Interviewer: The target is a phospholipase domain-containing protein from Pseudomonas aeruginosa.

Target sequence: PAVRIDYEPLFGNLRVQLINRGRHPVKLTVKDNVYRQGERRTVNVPPGQRREVRYSLRSSGNWYDFSVSAQGADSFLRRFSGRMEDGRSGFSDPGMGLGTLTF

Starting antibody Fv, numbered sequentially along each chain: VH: EVKLDETGGGLVQPGRPMKLSCVASGFDFEEHIMNWVRQSPEKGLEWVAQIQPEKSGAETYYSDSVKGRFTISRDDSKSSVYLQMNNLRAEDMGIYYCTSVYYTDEYWGQGTLVTVSA VL: DVVMTQTPLSLPVSLGDQASISCRSSQSLLNPGGISFLHWYLQKPGQSPKLLIYKVSNRLSGVPDRFSGSGSGTDFTLKISRVEAEDLGVYFCSQAQHNPMTFGGGTKLEIK

A model of the two together, with the target as the first chain:
């Protein structure tokens, strides 16, 4: 699976995209590490589809720190941490997108 | 060309239900957060309800003034969002807009008038 | 809920004048990172509101640079340096820092 992040500037939300390019459904868990007291969300992503989790960054001052893991794939663990910049850009910057991997 | 077409408004007696619909075209509706916002002379602009895309779990949020009486829903395959309004009150009267938000793209429909008359 | 108070309620101007519209919030809109989700909308007669400026000072594409937003905390200002006929209508501020999102009562910009 692949994970992408970007930013919703009108509401201050981080958008976490969970992308399944494989032929089988995957169950992905998104776990907050720092700013939301260990909140966890588990999402089933059908083959060839995308699902999303949205987090407010308003209380954390645009900082985020979360991990994505896959059920049944103990070696898959991705951590995403950083700060979404106060945007004057006309696009989100997933070029910070060192957080995207395809498995 | 972007369009959001609200329908379903009209005259309704207090305590009765009404359902509003909004059909979208000209953009990738499935990517957008959808809201209902109402406008009245007395209270101005007032956010009513929000629903996230189906692929984000279709989570719903409501203002305290309508919670328990109104239900927002969407059908991304039909590019549509709905507002089921139960037990309508005089204070619910106004123009209801559906709004669509993706990044800095924010679209508003022309609105549908809801009149609640004793 | 956060109350958004706009002044003046009506702002008569001549074309070419500078206009200034104030928006005050009942609670601070400053988050820990120094960002305020304070937005400005214009509603022209017979139309729905349209976003002009987001996060205090960021103009949307296509919004003329005669519009500028400023402010911090609880006090925010929209300025129009040279009012044109297309600028007439009702201006609203809104905040999205605190739930629920709330709007100001509006300022009608109109010809003297």
């Amino acid at each position: 699976p692949a994970v992408r992040i970007d930013y919703e500037p009108l509401f201050g939300n981080l958008r976490v995209q969970l992308i399944n390019r494989g032929r089988h459904p995957v169950k992905l868990t998104v776990k907050d590490n720092v700013y939301r007291q260990g909140e966890r969300r588990t999402v089933n992503v059908p083959p060839g589809q995308r699902r999303e989790v949205r987090y407010s960054l308003r209380s954390s001052g645009n900082w985020y720190d979360f991990s994505v893991s896959a059920q049944g794939a103990d070696s898959f663990l991705r951590r995403f941490s950083g700060r979404m910049e106060d945007g004057r850009s006309g696009f989100s910057d997933p070029g910070m997108g060192l957080g995207t991997l395809t498995f | 060309e972007v369009k959001l077409d609200e329908t379903g408004g009209g005259l309704v007696q207090p305590g009765r239900p009404m359902k509003l619909s909004c059909v979208a075209s000209g953009f990738d509706f499935e990517e957008h957060i959808m809201n209902w916002v109402r406008q009245s002379p007395e209270k101005g602009l007032e956010w009513v309800a929000q629903i996230q895309p189906e692929k984000s779990g279709a989570e719903t949020y409501y203002s305290d003034s309508v919670k328990g009486r109104f239900t927002i829903s969407r059908d991304d395959s039909k590019s549509s969002v709905y507002l089921q309004m139960n037990n309508l009150r005089a204070e619910d009267m106004g123009i209801y807009y559906c709004t669509s938000v993706y990044y800095t793209d924010e679209y508003w429909g022309q609105g549908t008038l809801v009149t609640v008359s004793a | 809920d956060v109350v958004m108070t706009q002044t003046p309620l009506s702002l008569p101007v001549s074309l070419g004048d500078q206009a200034s519209i104030s928006c005050r919030s009942s609670q601070s809109l400053l988050n820990p990172g120094g960002i305020s989700f304070l937005h400005w909308y214009l509603q022209k007669p017979g139309q729905s509101p349209k976003l002009l400026i987001y996060k205090v000072s960021n103009r949307l594409s296509g919004v003329p640079d005669r519009f500028s937003g400023s402010g911090s905390g609880t006090d925010f200002t929209l300025k129009i340096s040279r009012v044109e006929a297309e600028d007439l209508g009702v201006y609203f501020c809104s905040q999205a820092q605190h739930n629920p999102m709330t709007f100001g009562g509006g300022t009608k910009l109109e010809i003297k």

Designer: All structures and binding outcomes here come from prediction, not measurement.

Interviewer: Heavy V101 packs against target F11, and heavy Y102 hydrogen-bonds to target R15. Should heavy V101M with Y102E be avoided?

Designer: Yes, predicted binding drops sharply. The variant cannot be placed reliably on the target, so its contacts offer no explanation.

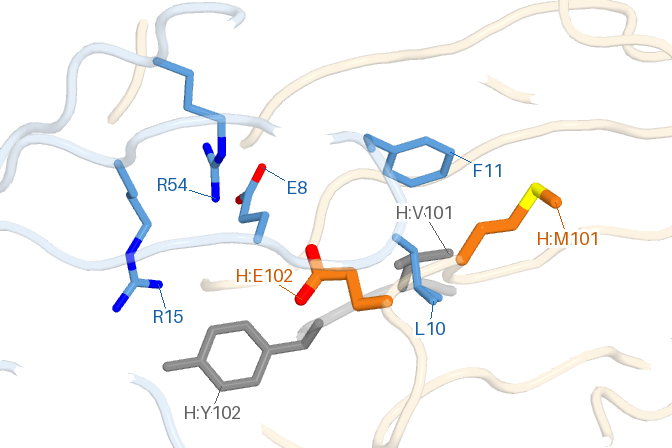
Heavy V101M and Y102E laid onto the earlier pose near target F11 and R15, with old side chains gray, new ones orange and target residues blue. Dashes in these pictures mark polar contacts in a single prediction; the text follows the consensus of the predictions, so the two can differ.

Interviewer: Heavy Y103 hydrogen-bonds to target D6 and R15, and light N99 to target R58. Would you expect heavy Y103R with light N99D to help?

Designer: Yes, it should help, and this becomes the best design so far. Heavy R103 forms a salt bridge with target D6, and light D99 with target R58. Pairing opposite charges probably helps, though either mutation could be responsible.

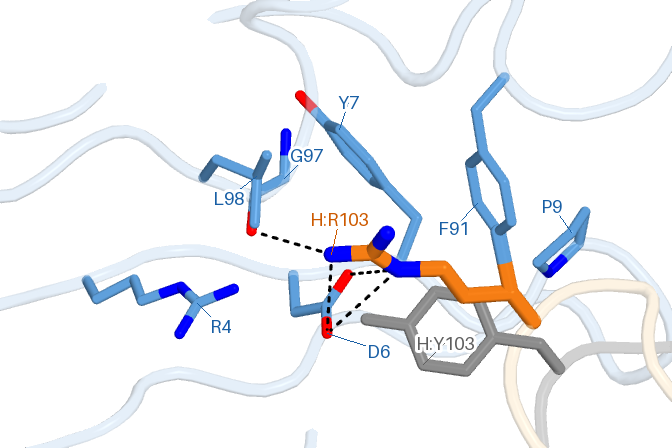
Heavy Y103R near target R4, D6 and F91.

Interviewer: Light F37 rests against target P9, F11, G12 and R58. Where does light F37A stand against the best design so far?

Designer: About level in the predictions, so it is not kept. Alanine only grazes target L10, but new hydrogen bonds from light N31 and I35 may compensate.

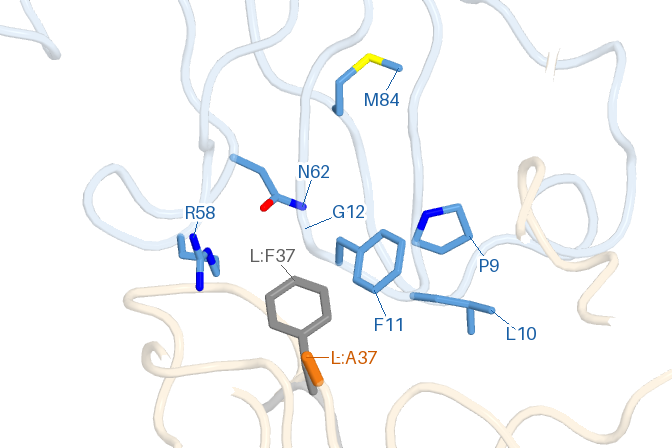
Light F37A near target P9, F11, G12 and R58.

Interviewer: Heavy R103 pairs with target D6 and packs against target F91. Should heavy R103S be avoided?

Designer: Yes, predicted binding falls steeply. Serine loses both contacts. This lone mutation suggests that the position needs a side chain long enough to reach target D6.

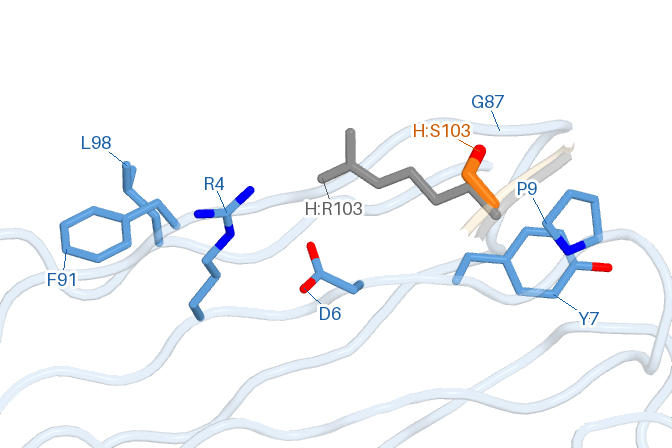
Heavy R103S near target D6 and F91.

Interviewer: Heavy Y102 now hydrogen-bonds to target D6 and leans on target R15, beside the heavy R103 salt bridge. Would heavy Y102A with R103M help?

Designer: No, it should hinder engagement badly. Alanine makes almost no contact, while methionine reaches target D6 without pairing with its charge. Losing both polar bonds to that aspartate is a plausible cause.

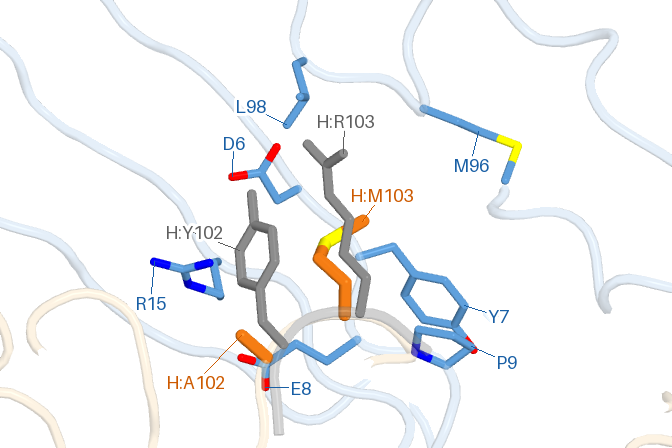
Heavy Y102A and R103M near target D6, Y7 and R15.

Interviewer: Heavy K55 forms a salt bridge with target E52 but lies near target R15 and R50. Where does heavy K55L stand?

Designer: Ahead in predicted binding, making it the best design so far. Leucine packs against target R50 and keeps the backbone hydrogen bond to target E52. Relieving repulsion from two arginines probably outweighs the lost salt bridge.

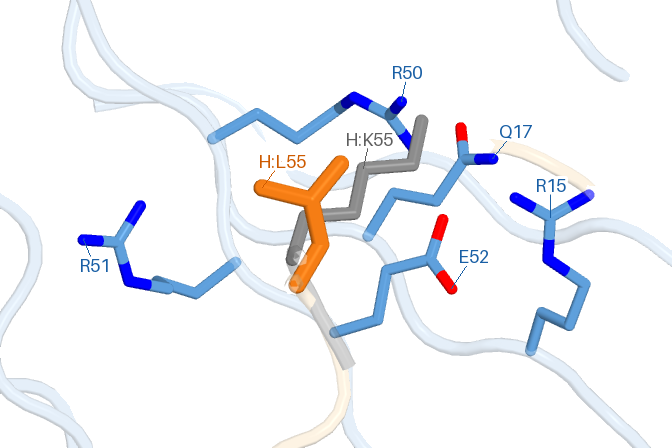
Heavy K55L near target R15, R50 and E52.

Interviewer: Heavy Y102 and R103 both bond to target D6, and heavy T104 touches target P9. Should heavy Y102H, R103G and T104A together be avoided?

Designer: Yes, modelled binding is much weaker. Histidine hydrogen-bonds to target R15, but glycine and alanine hardly reach the surface. The loop's lost hold on target D6 is a likely factor.

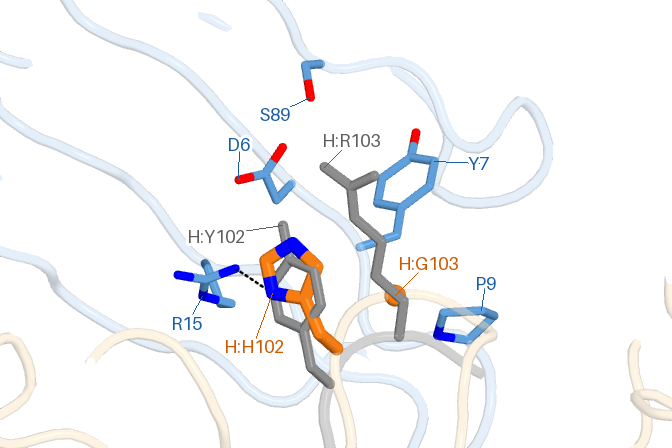
Heavy Y102H and R103G near target D6, P9 and R15.

Interviewer: Heavy Y102 contacts target D6 and R15. Would you expect heavy Y102F alone to help?

Designer: No, predicted engagement seems unaffected, and tyrosine stays. Phenylalanine still lies against target R15, so the hydroxyl's bond to target D6 looks dispensable.

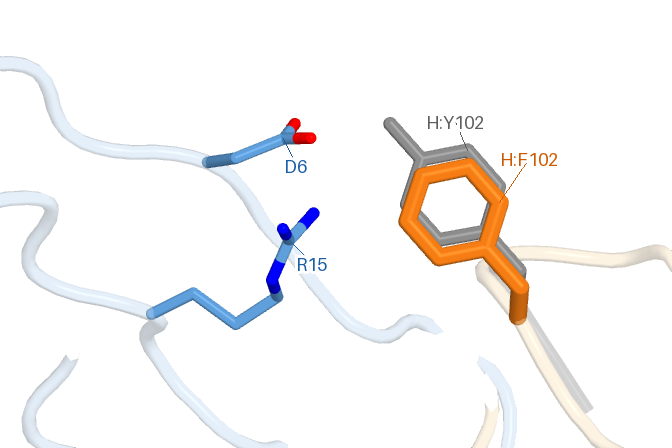
Heavy Y102F near target D6 and R15.

Interviewer: Heavy L55 touches target R50, heavy R103 target D6, and light M101 target F11. Where do heavy L55A and R103Y with light M101L stand?

Designer: Far behind, by prediction. Alanine retains its contacts, but tyrosine settles against target P9 and leucine scarcely meets target F11. The missing salt bridge and looser packing could both contribute.

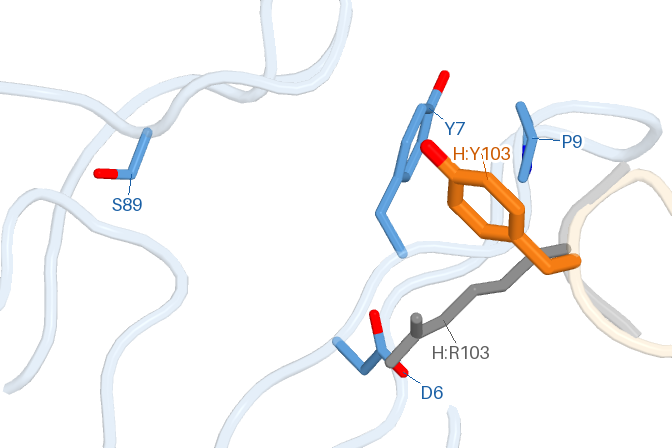
Heavy R103Y near target D6 and P9.

Interviewer: Light P32 sits against target S59 and S60. Should light P32R be avoided?

Designer: Not necessarily; it is predicted to be neutral, and is not adopted. Arginine only brushes those serines, suggesting that the proline's packing contributes little.

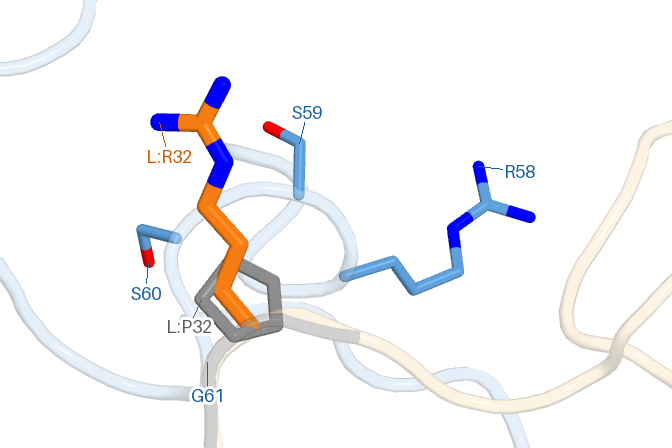
Light P32R near target S59, S60 and G61.

Interviewer: Light K55 touches target P9. Would light K55S help alongside light P32R, which again replaces the proline by the serines?

Designer: No, modelled engagement is about the same, so neither is kept. Both new side chains make only glancing contact, so the original packing appears expendable.

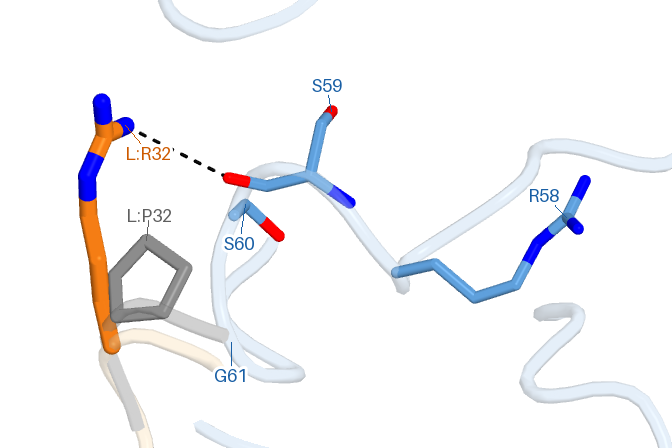
Light P32R beside target S59 and G61.

Interviewer: Heavy S56 hydrogen-bonds to target E52 and R54, and light N31 to the backbone of target R58. Where does heavy S56T with light N31H stand?

Designer: Behind in predicted binding. Histidine keeps its bond, but threonine loses the one to target R54. Neighboring heavy P53 and light P32 also lose contacts, so the added bulk may displace both loops.

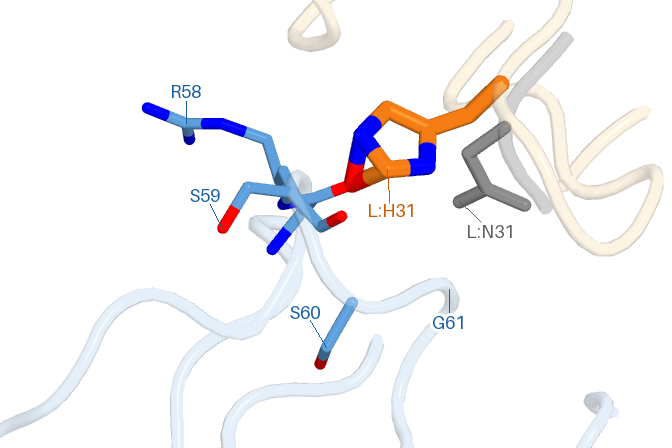
Light N31H near target R58 and G61.

Interviewer: Heavy L55 and S56 hold the target strand carrying R50, E52 and R54. Should heavy L55K with S56E be avoided?

Designer: Yes, predicted binding drops a long way. Lysine sits by target R50 and glutamate by target E52, and both positions lose their hydrogen bonds. Like charges probably repel at each spot.

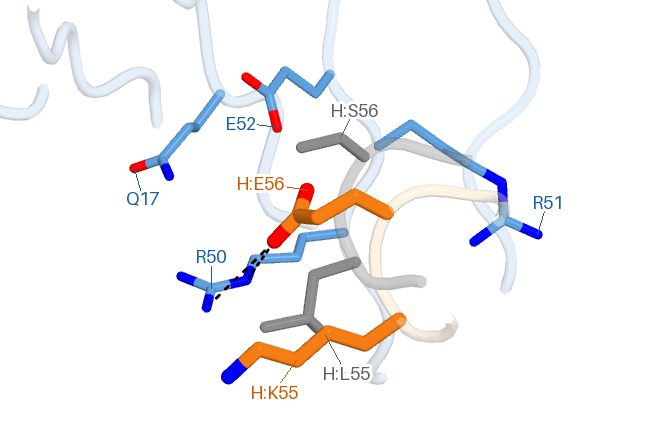
Heavy L55K and S56E near target R50 and E52, with the old binder laid onto the new pose.

Interviewer: Heavy L55 packs against target R50, while light H98 just skims target R58. Would you expect heavy L55D with light H98Q to help?

Designer: No, it should hinder engagement. Aspartate gains a salt bridge with target R50, and glutamine remains peripheral. The contacts do not readily explain the decline.

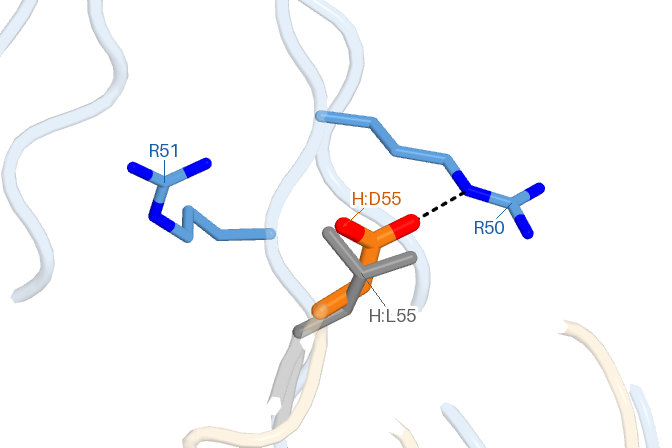
Heavy L55D near target R50 and R51.

Interviewer: Heavy I33 touches target F11 and R54. Where does heavy I33L stand?

Designer: Level in the predictions, so isoleucine remains. Leucine keeps the contact with target F11, and heavy S56 now packs against target R54, perhaps covering the loss there.

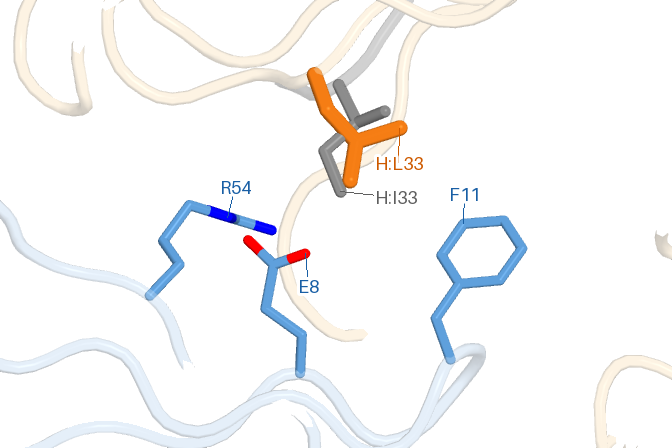
Heavy I33L near target F11 and R54.

Interviewer: Heavy L55 lies on target R50, and heavy R103 bonds to target D6 and S89. Should heavy L55I with R103Y be avoided?

Designer: Yes, predicted binding drops. Isoleucine shifts toward target R51 and E52. Tyrosine hydrogen-bonds to target D6, probably a weaker substitute for the salt bridge, though either mutation may matter.

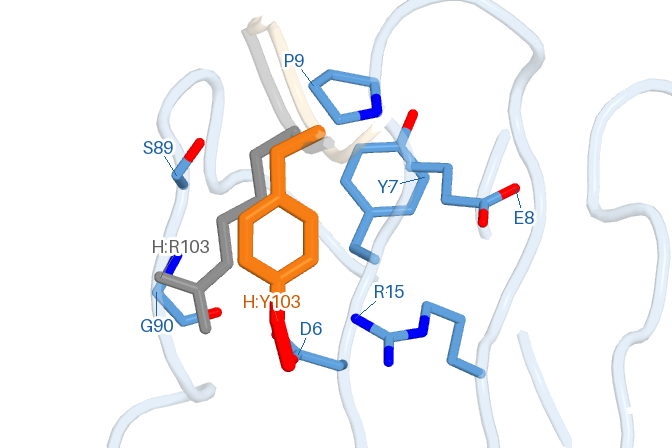
Heavy R103Y near target D6 and S89.

Interviewer: Heavy I33 meets target F11 and R54, heavy R103 target D6, and light I35 target N62. Would heavy I33L and R103Y with light I35V help?

Designer: No, engagement should suffer. Tyrosine again offers target D6 only an uncharged partner, and valine nearly loses target N62. Since heavy I33L alone is neutral, the other two are likelier causes.

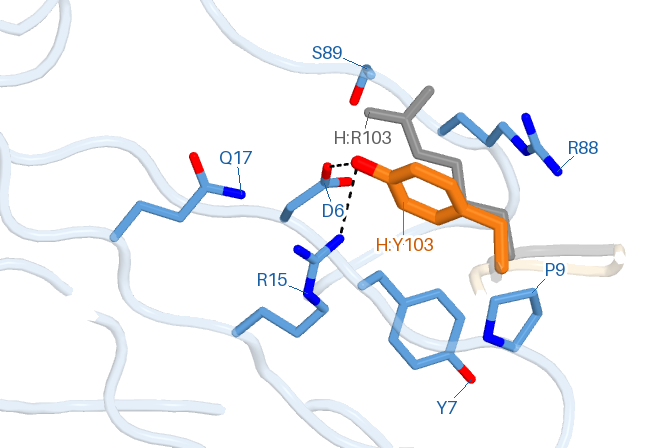
Heavy R103Y beside target D6, Y7 and P9.

Interviewer: Light P32 touches target S59 and S60, light F37 sits among target P9, F11, G12 and R58, and the backbone of light A96 bonds to target R58. Where do light P32R, F37Y and A96V together stand?

Designer: Ahead in predicted binding, and all three are kept. Tyrosine preserves the ring's packing and adds hydrogen bonds to target Y7 and N62. Valine reaches target F11, and arginine bonds to the backbone of target S59. Light P32R alone is neutral, so the tyrosine and valine may matter more, but neither is isolated.

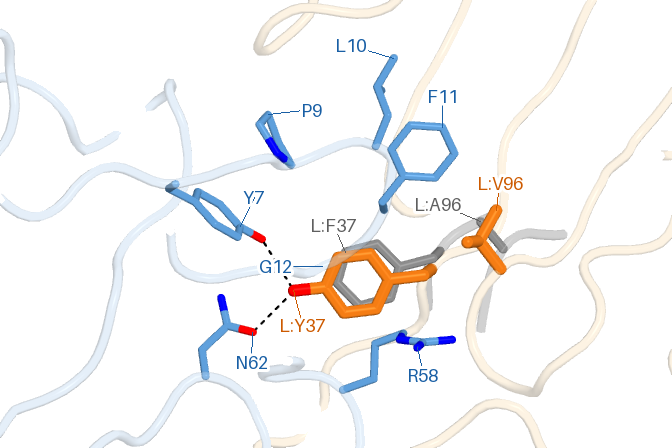
Light F37Y and A96V near target Y7, F11, R58 and N62.

Interviewer: Which design is best overall?

Designer: That last variant, which is predicted to bind far better than the start, with a confidently modelled interface. It carries heavy K55L and Y103R, plus light P32R, F37Y, A96V and N99D.

Final sequence: VH: EVKLDETGGGLVQPGRPMKLSCVASGFDFEEHIMNWVRQSPEKGLEWVAQIQPELSGAETYYSDSVKGRFTISRDDSKSSVYLQMNNLRAEDMGIYYCTSVYRTDEYWGQGTLVTVSA VL: DVVMTQTPLSLPVSLGDQASISCRSSQSLLNRGGISYLHWYLQKPGQSPKLLIYKVSNRLSGVPDRFSGSGSGTDFTLKISRVEAEDLGVYFCSQVQHDPMTFGGGTKLEIK

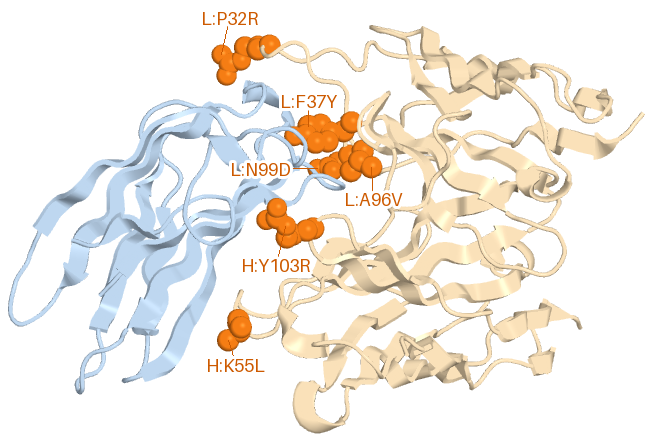
The final complex, with the target pale blue, the binder pale orange and the mutated side chains as orange spheres.

Interviewer: What does this target want from a binder?

Designer: The predictions favor nonpolar packing around target P9, L10 and F11, flanked by matched charges. Heavy V101 and light Y37, Y54, V96 and M101 supply much of that packing, and the light Y37 hydroxyl adds hydrogen bonds. Arginine at heavy 103 pairs with target D6, and aspartate at light 99 with target R58. Along the target strand from R50 to R54, the favored combination is an uncharged leucine at heavy 55 and a small, polar serine at heavy 56. Heavy 102 accepts tyrosine or phenylalanine, heavy 33 isoleucine or leucine, and light 32 proline or arginine.

The predictions argue against shortening heavy R103 or removing its charge, and against placing like charges beside target R50 or E52. Extra salt bridges are no guarantee either, as the variant carrying heavy L55D shows.